The target is the NADH:ubiquinone oxidoreductase 27 kD subunit from Eggerthellaceae.

Target sequence: MKQTFEDITIDQIVDLAAQKKEAGARAVQIHCTNTEEGVLVTYTFCHDGVDDVYENYQVHGVTPDTPLPSLQGMYLGLFPFENEAVDLFGLRVEGMVLDFAGRFYDLVEKAPMTVITPAQKAAREKAARLAKAKEARAARETASKEGE

Starting minibinder: SKFAEEVIQLLLDQAAARYADPGKSVGGLKTPEDYADHALNSALKALEKNGTPEDVAELKKNIADERKKGIAKIKSGKGDDAKVRKAQYERDLN

The two are predicted to dock like this:
């Protein structure tokens, strides 16, 4: 695949996204990298079936004090990446439609499998207790073998 | 609904991208199963806030099938999009 890279500023992001949407480009991702100058934020677009070039637009030195505009209104598919930027990189993204309020990677809610019947929940709790007991027994068995 | 289907797939796509990142594990997520489970739980949250009760019920009904498909997607980690993500991580580390 082929890629291009271009530096932009925060104030160019919305107009860029609008241009790409009007041109029929796909928004691929938002990628964040910690650097000594702040977070490097890269917006990636692709013109599928035209030239298949991945166009990368990079904003240097992004910090929590320099909020990013949300692009979700134009490109819904960017919502997970915008929320990730908040959770993992501490950035501010303003105007998000789908906004997890910094709790995108909050694991206090269990996987969908934890939406279960009381009987299933009890079975899982029993299995967890048995696994813990098995681990404790294995540890004692290892200690015993050392004394053999 | 079309909205619910789109939200589910977008979250699974992002989970695959994050799983493929050579940098860091995220929030204790390690396996494709962890990432699929997180994506589907996030889909439930998004549909509870911005979807309908019917969207939530439909996802819950189909959750095992979506999890299986999501795990496969995350494990594959293939295509030009995945190559771009990897190249960007490698470029930015230099």
């Amino acid at each position: 695949m082929k890629q291009t890279f271009e530096d932009i500023t925060i104030d160019q992001i919305v107009d860029l996204a609008a241009q790409k949407k009007e041109a029929g480009a796909r928004a691929v991702q938002i990628h964040c990298t910690n650097t000594e100058e702040g977070v490097l934020v890269t917006y990636t677009f692709c013109h599928d079936g035209v030239d298949d070039v991945y166009e990368n637009y990079q904003v240097h030195g992004v910090t929590p004090d320099t909020p990013l505009p949300s692009l979700q209104g134009m490109y819904l598919g960017l919502f997970p990446f915008e929320n990730e930027a908040v959770d993992l990189f501490g950035l501010r993204v303003e105007g998000m439609v789908l906004d997890f309020a910094g709790r995108f990677y909050d694991l206090v809610e269990k996987a969908p499998m934890t939406v279960i019947t009381p009987a299933q929940k009890a079975a899982r709790e029993k299995a967890a207790r048995l696994a813990k007991a098995k681990e404790a027994r294995a540890a004692r068995e290892t200690a015993s073998k050392e004394g053999e | 609904s079309k909205f619910a289907e789109e939200v589910i797939q977008l979250l699974l796509d992002q989970a695959a991208a994050r799983y493929a990142d050579p940098g860091k594990s995220v929030g204790g997520l390690k396996t494709p199963e962890d990432y699929a489970d997180h994506a589907l739980n996030s889909a439930l949250k998004a549909l509870e806030k911005n979807g309908t009760p019917e969207d939530v019920a439909e996802l819950k009904k189909n959750i095992a099938d979506e999890r299986k498909k999501g795990i496969a997607k995350i494990k594959s980690g293939k295509g030009d999009d995945a190559k771009v993500r990897k190249a960007q991580y490698e470029r930015d580390l230099n």

Every structure and binding outcome here comes from a computed prediction rather than a measurement.

Round 1. True or false: R18K+D80F is predicted to bind less tightly than the starting design, our first parent sequence? The binder's Arg18, in helix 1, forms a salt bridge with target Glu84, and its Asp80, in helix 4, rests against target Tyr54.

Result: True, predicted binding is weaker, so the parent sequence stays. Lys18 keeps the salt bridge, while Phe80 shifts to target Val28. Either substitution could be responsible.

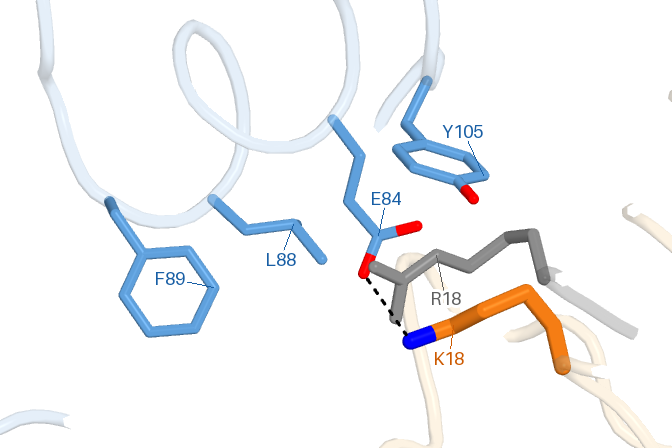
R18K near target Glu84 and Leu88, with the old side chain in gray, the new one in orange and target residues in blue. The close-ups each come from a single predicted structure, whose polar contacts are dashed; the description keeps to bonds found in a majority of the models.

Round 2. Does G27S+K45Y disrupt association with the target? The binder's loop residue Gly27 grazes target Leu107, and Lys45, in helix 2, lies against target Phe100.

Result: Yes, association is predicted to suffer, and the pair is dropped. Tyr45 touches both Phe100 and Leu107, and Ser27 just reaches target Glu109. These contacts do not explain the decline.

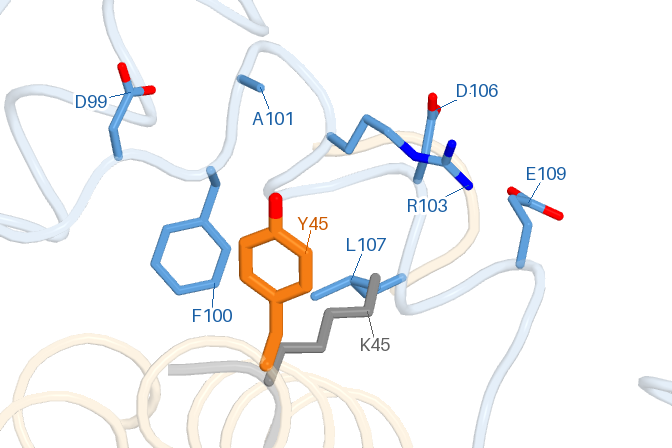
K45Y beside target Phe100 and Leu107.

Round 3. Is Q88S worth making? Gln88, in the binder's helix 4, hydrogen-bonds to target Gln29, Thr44 and Asn56.

Result: Not for binding; no real change is expected, so glutamine stays. Ser88 keeps the bond to Gln29 and meets target His31. The other hydrogen bonds may contribute little overall, perhaps because water can satisfy the same groups.

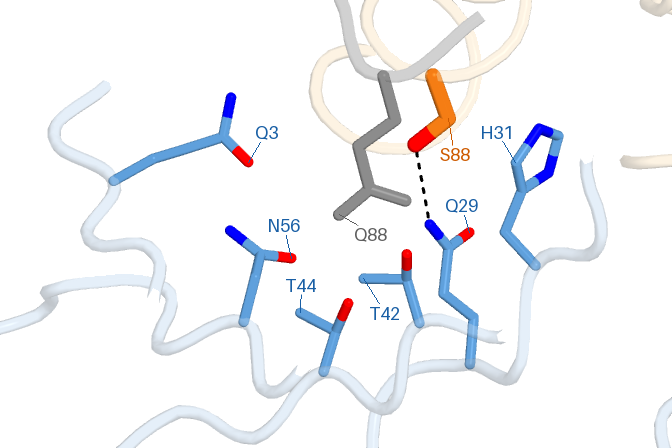
Q88S among target Gln29, His31, Thr44 and Asn56.

Round 4. Does F3V+D92I raise binding? The binder's Phe3, in helix 1, brushes target Leu76, while Asp92, in helix 4, hydrogen-bonds to target His31 and Thr33.

Result: It doesn't; it lowers predicted binding and is set aside. Val3 has no lasting target contact. Ile92 sits against target Thr33 and Leu40, but its side chain cannot hydrogen-bond. Helix 1 also loses contact with Leu76, so the cost could arise at either end.

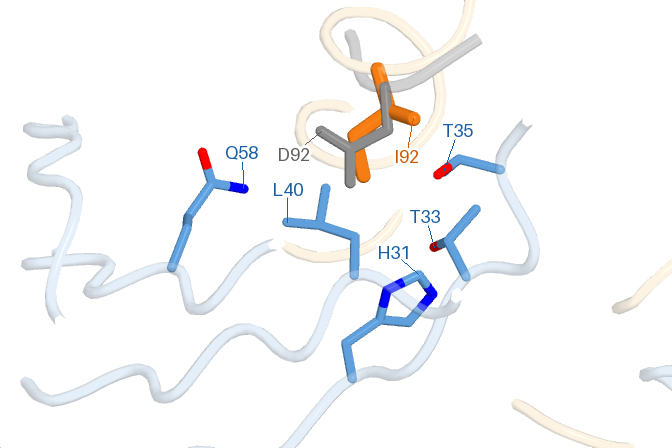
D92I near target His31, Thr33 and Leu40.

Round 5. Tighter or looser predicted binding after H38Y+K45S? In the binder's helix 2, His38 hydrogen-bonds to the backbone of target Phe104 and nestles against that residue and Tyr105. Binder Lys45 leans on target Phe100.

Result: Far looser in the prediction, and neither substitution is kept. The variant cannot be placed reliably on the target, so its contacts are unknown. Tyrosine may be too long to reproduce the histidine's bond, and serine too short to cover Phe100.

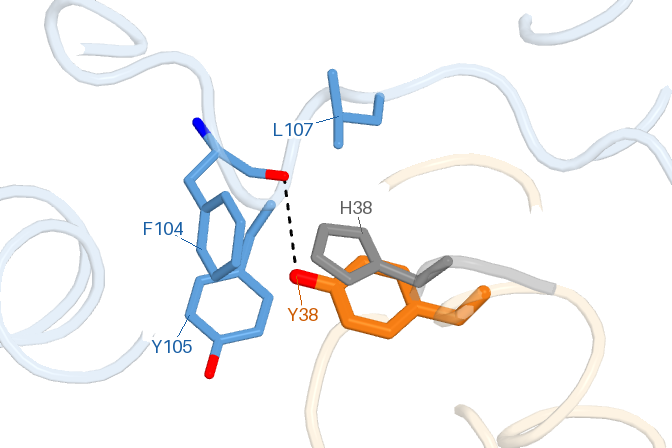
H38Y with target Phe104, Tyr105 and Leu107.

Round 6. Is R91I+D92V an upgrade? In the binder's helix 4, Arg91 touches target Phe5 and hydrogen-bonds to target Gln58, next to Asp92 and its bonds to target His31 and Thr33.

Result: No, a predicted downgrade, so the parent sequence stands. Ile91 still touches Phe5 and Val92 still touches Thr33, but their hydrogen bonds are gone. As in round 4, hydrophobic side chains seem a poor match for this partly polar patch.

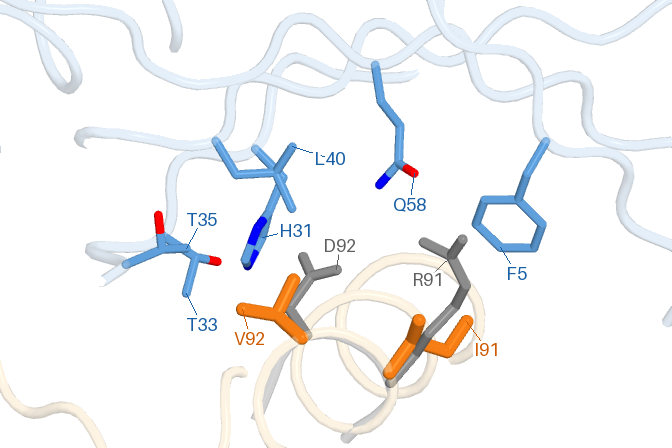
R91I+D92V facing target Phe5, His31, Thr33 and Gln58.

Round 7. True or false: E6H+L11F is expected to bind less tightly than the parent sequence? In the binder's helix 1, Glu6 contacts target Leu76, and Leu11 fits among target Phe79, Pro80 and Phe104.

Result: True, computed binding is much weaker, and the pair is discarded. No trustworthy arrangement of the complex emerges. Phenylalanine may overfill the leucine's space, though the change at position 6 could also be to blame.

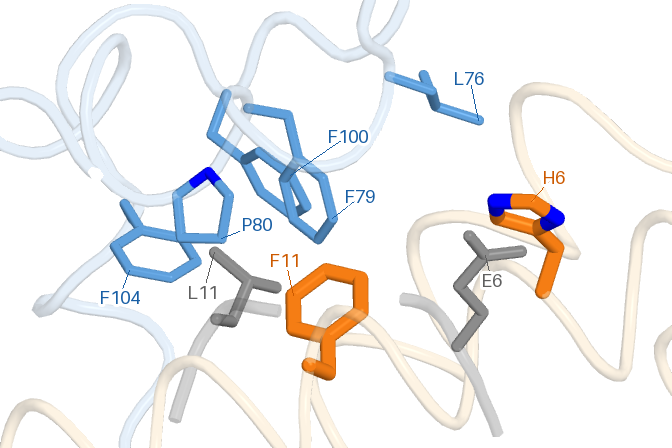
E6H+L11F with target Leu76, Phe79, Pro80 and Phe104.

Round 8. Does L10A disrupt association? Leu10, in the binder's helix 1, presses against target Leu76, Gly77 and Phe79.

Result: No, modelled association improves, and this becomes the parent sequence. Ala10 keeps Gly77 and Phe79 and trades Leu76 for target Pro80, while binder Val7 now reaches Phe79. The smaller side chain probably lets helix 1 settle more snugly against the target's helix.

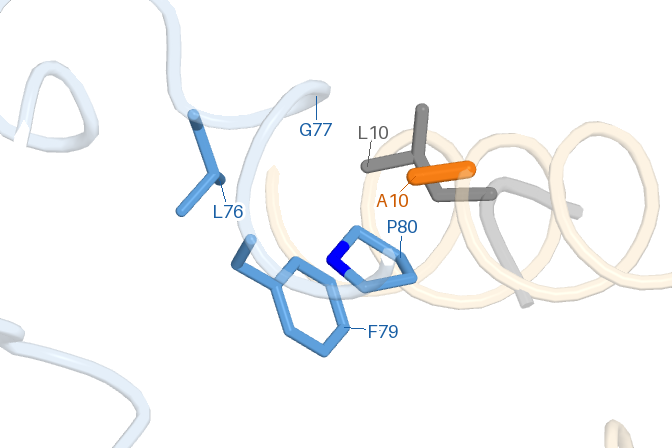
L10A against target Leu76, Gly77, Phe79 and Pro80.

Round 9. Would Q14N+Q88F be worthwhile? The binder's Gln14, in helix 1, touches target Pro80, Phe81 and Phe104 and hydrogen-bonds to target Glu84 and Tyr105. Binder Gln88 now touches target His31 and bonds to Asn56.

Result: Not for binding; it is expected to stay level, and the parent sequence is retained. The shorter Asn14 loses Phe104 and Tyr105, while Phe88 lies on target His31 and Thr42. Both changes may be tolerated, or their effects may cancel.

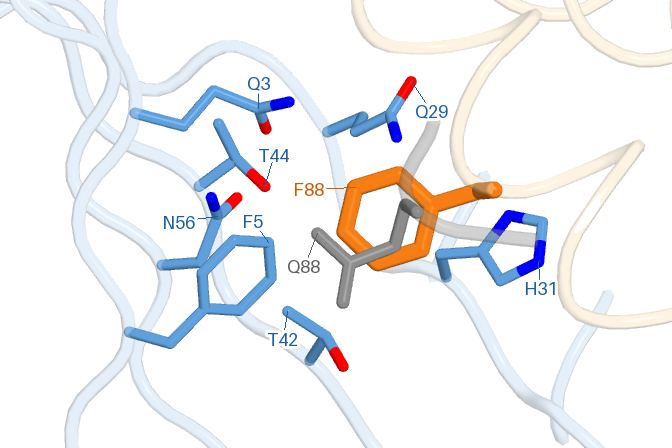
Q88F near target His31, Thr42 and Asn56.

Round 10. Does E6Y+H38L raise binding? Binder Glu6 still rests on target Leu76, and binder His38 contacts target Phe104 and Tyr105, bonding to the Phe104 backbone.

Result: It doesn't; predicted binding falls sharply, and the pair is dropped. Tyr6 keeps Leu76 and adds a hydrogen bond to the backbone of target Gly77, but Leu38 retains only Tyr105. Losing the hold on Phe104 is a plausible cause, consistent with round 5, although His38 is not changed alone in either case.

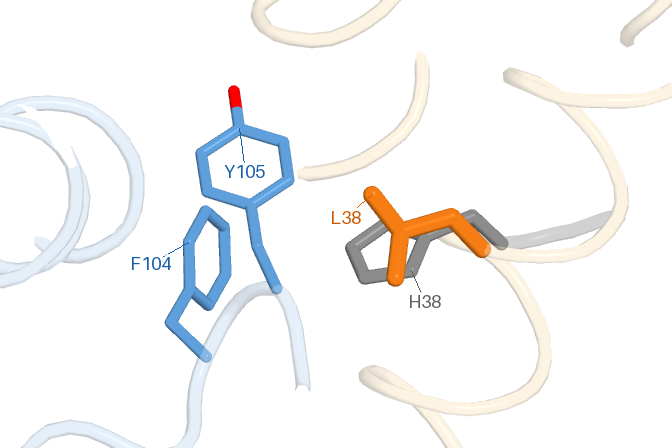
H38L beside target Phe104 and Tyr105.

Round 11. Tighter or looser modelled binding after Q14Y+D81V? Binder Gln14 sits by target Pro80, Phe81 and Phe104, bonding to Glu84 and Tyr105. Binder Asp81, in helix 4, has a salt bridge to target Arg26, a contact with Val28 and a hydrogen bond to Tyr54.

Result: Neither, really, according to the prediction, so the parent sequence stays. Tyr14 preserves the glutamine's partners, and Val81 touches target Val28 and Phe81. Binder Asp80 takes over the bridge to Arg26, which may cushion the loss of Asp81.

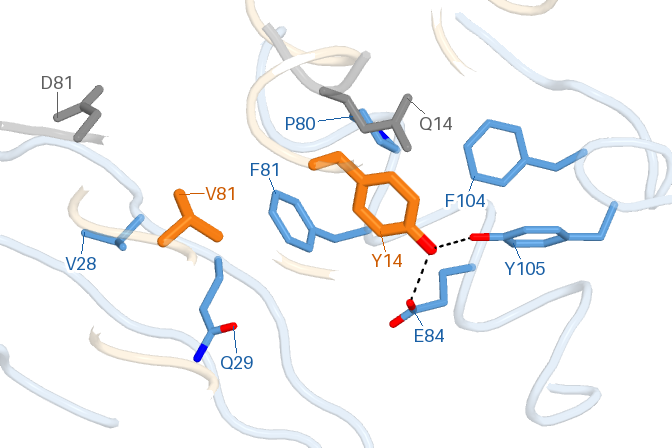
Q14Y+D81V among target Val28, Phe81, Glu84 and Tyr105.

Round 12. Is D21V+D81I an upgrade? The binder's loop residue Asp21 hydrogen-bonds to target His31, and its Asp81 engages target Arg26, Val28 and Tyr54.

Result: Yes, a predicted upgrade, and both substitutions enter the parent sequence. Val21 makes no consistent target contact, while Ile81 lies against target Val28 and Phe81. Binder Asp80 picks up the bonds to Arg26 and Tyr54, and binder Arg85 bonds to the backbone of target Ile30. A nonpolar residue probably suits position 81, but valine makes similar contacts in round 11 without a gain, so D21V may matter too.

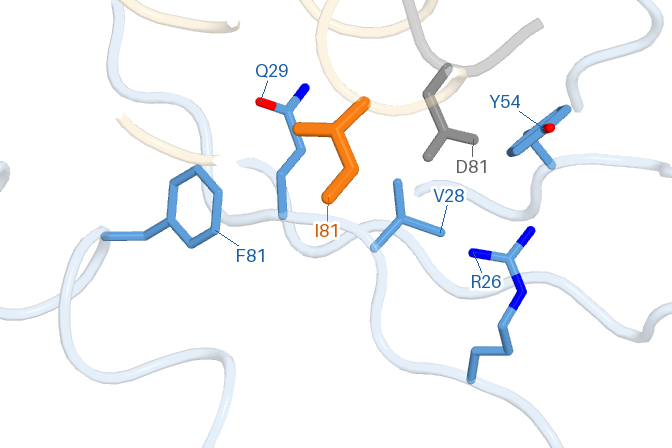
D81I near target Arg26, Val28, Tyr54 and Phe81.

Round 13. True or false: N50Y is predicted to bind less tightly than the parent sequence? Asn50, in the binder's helix 2, touches Leu98 in a target loop.

Result: False; computed binding is roughly equal, and the variant is not adopted. Tyr50 lies against target Val97 and Leu98 and hydrogen-bonds to the backbone of Val97 and Asp99. The extra contacts bring no clear benefit here.

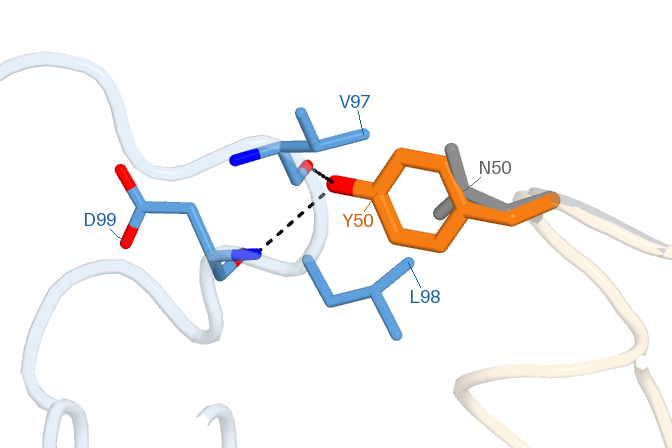
N50Y by target Val97, Leu98 and Asp99, with the old binder laid onto the new pose.

Round 14. Does N50Y+I81A disrupt association? Binder Asn50 contacts target Leu98, and binder Ile81 contacts target Val28 and Phe81.

Result: No, association is predicted to strengthen, and both substitutions are carried forward. Tyr50 repeats its loop contacts, while Ala81 touches only Phe81. Along helix 4, binder Lys83 gains a salt bridge to target Asp52, Val84 meets target Thr44, and Ala87 meets target Met1. Since N50Y alone is neutral, I81A appears to make the difference, perhaps by letting the helix seat better. Whether it needs Tyr50 is untested.

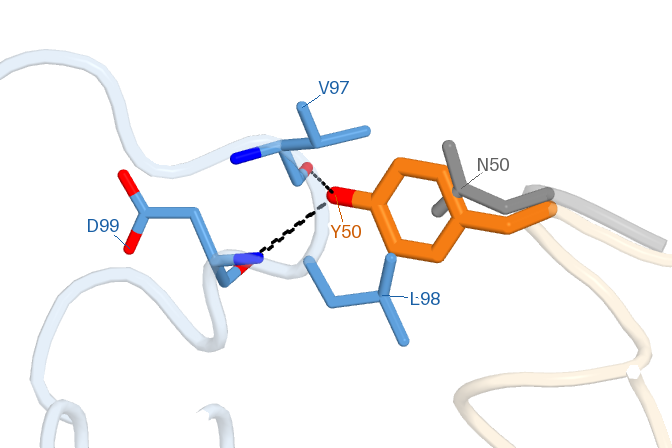
N50Y alongside target Val97, Leu98 and Asp99.

Round 15. Is D80E+Q88N worth it? Binder Asp80 pairs with target Arg26 and hydrogen-bonds to Tyr54. Binder Gln88 now touches target Phe5 and bonds to target Gln3, Gln29, His31, Thr44 and Asn56.

Result: Not for binding; little change is expected, and the parent sequence holds. Glu80 keeps the charge and its partners, adding target Val28. Asn88 retains only Gln3, Phe5 and Asn56, again suggesting that position 88 is forgiving.

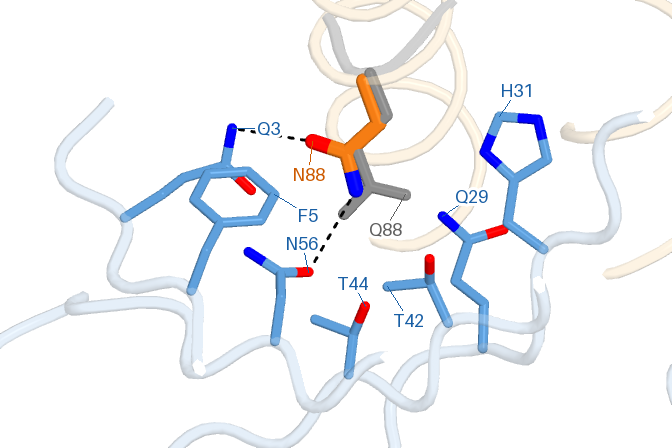
Q88N near target Gln3, Phe5 and Asn56, with the old binder superimposed on the new pose.

Round 16. Does D13E+L29P raise binding? The binder's Asp13, in helix 1, only skims target Phe81, and its loop residue Leu29 rests on target Tyr105.

Result: It doesn't; modelled binding is flat, and neither substitution is kept. Glu13 remains peripheral and Pro29 still touches Tyr105. The loop can probably accommodate proline's rigid backbone.

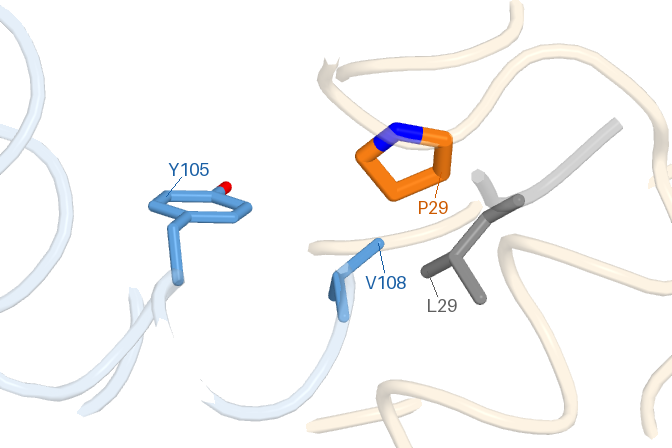
L29P beside target Tyr105 and Val108.

The best design overall comes from round 14. It carries L10A+D21V+N50Y+D81A relative to the start and is predicted to bind far better, with a confidently modelled interface.

Final sequence: SKFAEEVIQALLDQAAARYAVPGKSVGGLKTPEDYADHALNSALKALEKYGTPEDVAELKKNIADERKKGIAKIKSGKGDAAKVRKAQYERDLN

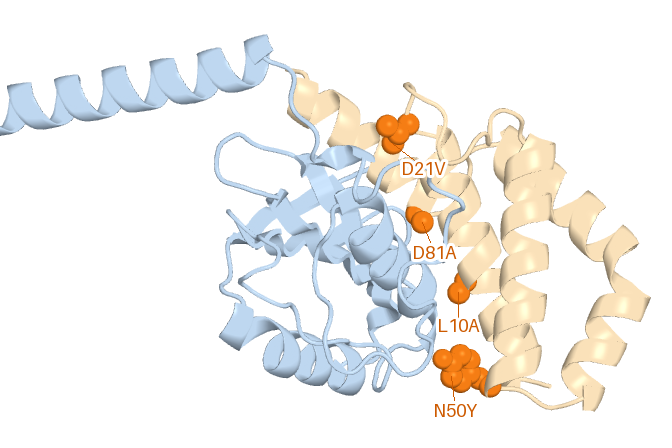
The whole final complex, with the target in pale blue, the binder in pale orange and side chains that differ from the start as orange spheres.

So what does this target want? The predictions favor a close fit of binder helix 1 against the target's Phe79, Pro80 and Phe104, with a small alanine at position 10 and leucine at 11. Nearby, binder Gln14 bonds to target Tyr105 and Arg18 pairs with target Glu84. In helix 2, they favor keeping His38 for its bond to the Phe104 backbone, and Lys45 against target Phe100. Binder Tyr50 fits the adjacent target loop but offers no predicted gain alone.

In binder helix 4, the predictions favor a small nonpolar residue at 81, an acidic one at 80 facing target Arg26, and the polar Arg91 and Asp92. Positions 14, 29 and 88 appear to accept some variety. The changes to avoid are hydrophobic replacements for Asp92 and, above all, replacing His38 or Glu6 or enlarging Leu11, which accompany the largest predicted losses. Those warnings come from paired substitutions, so the blame on any single position remains an inference.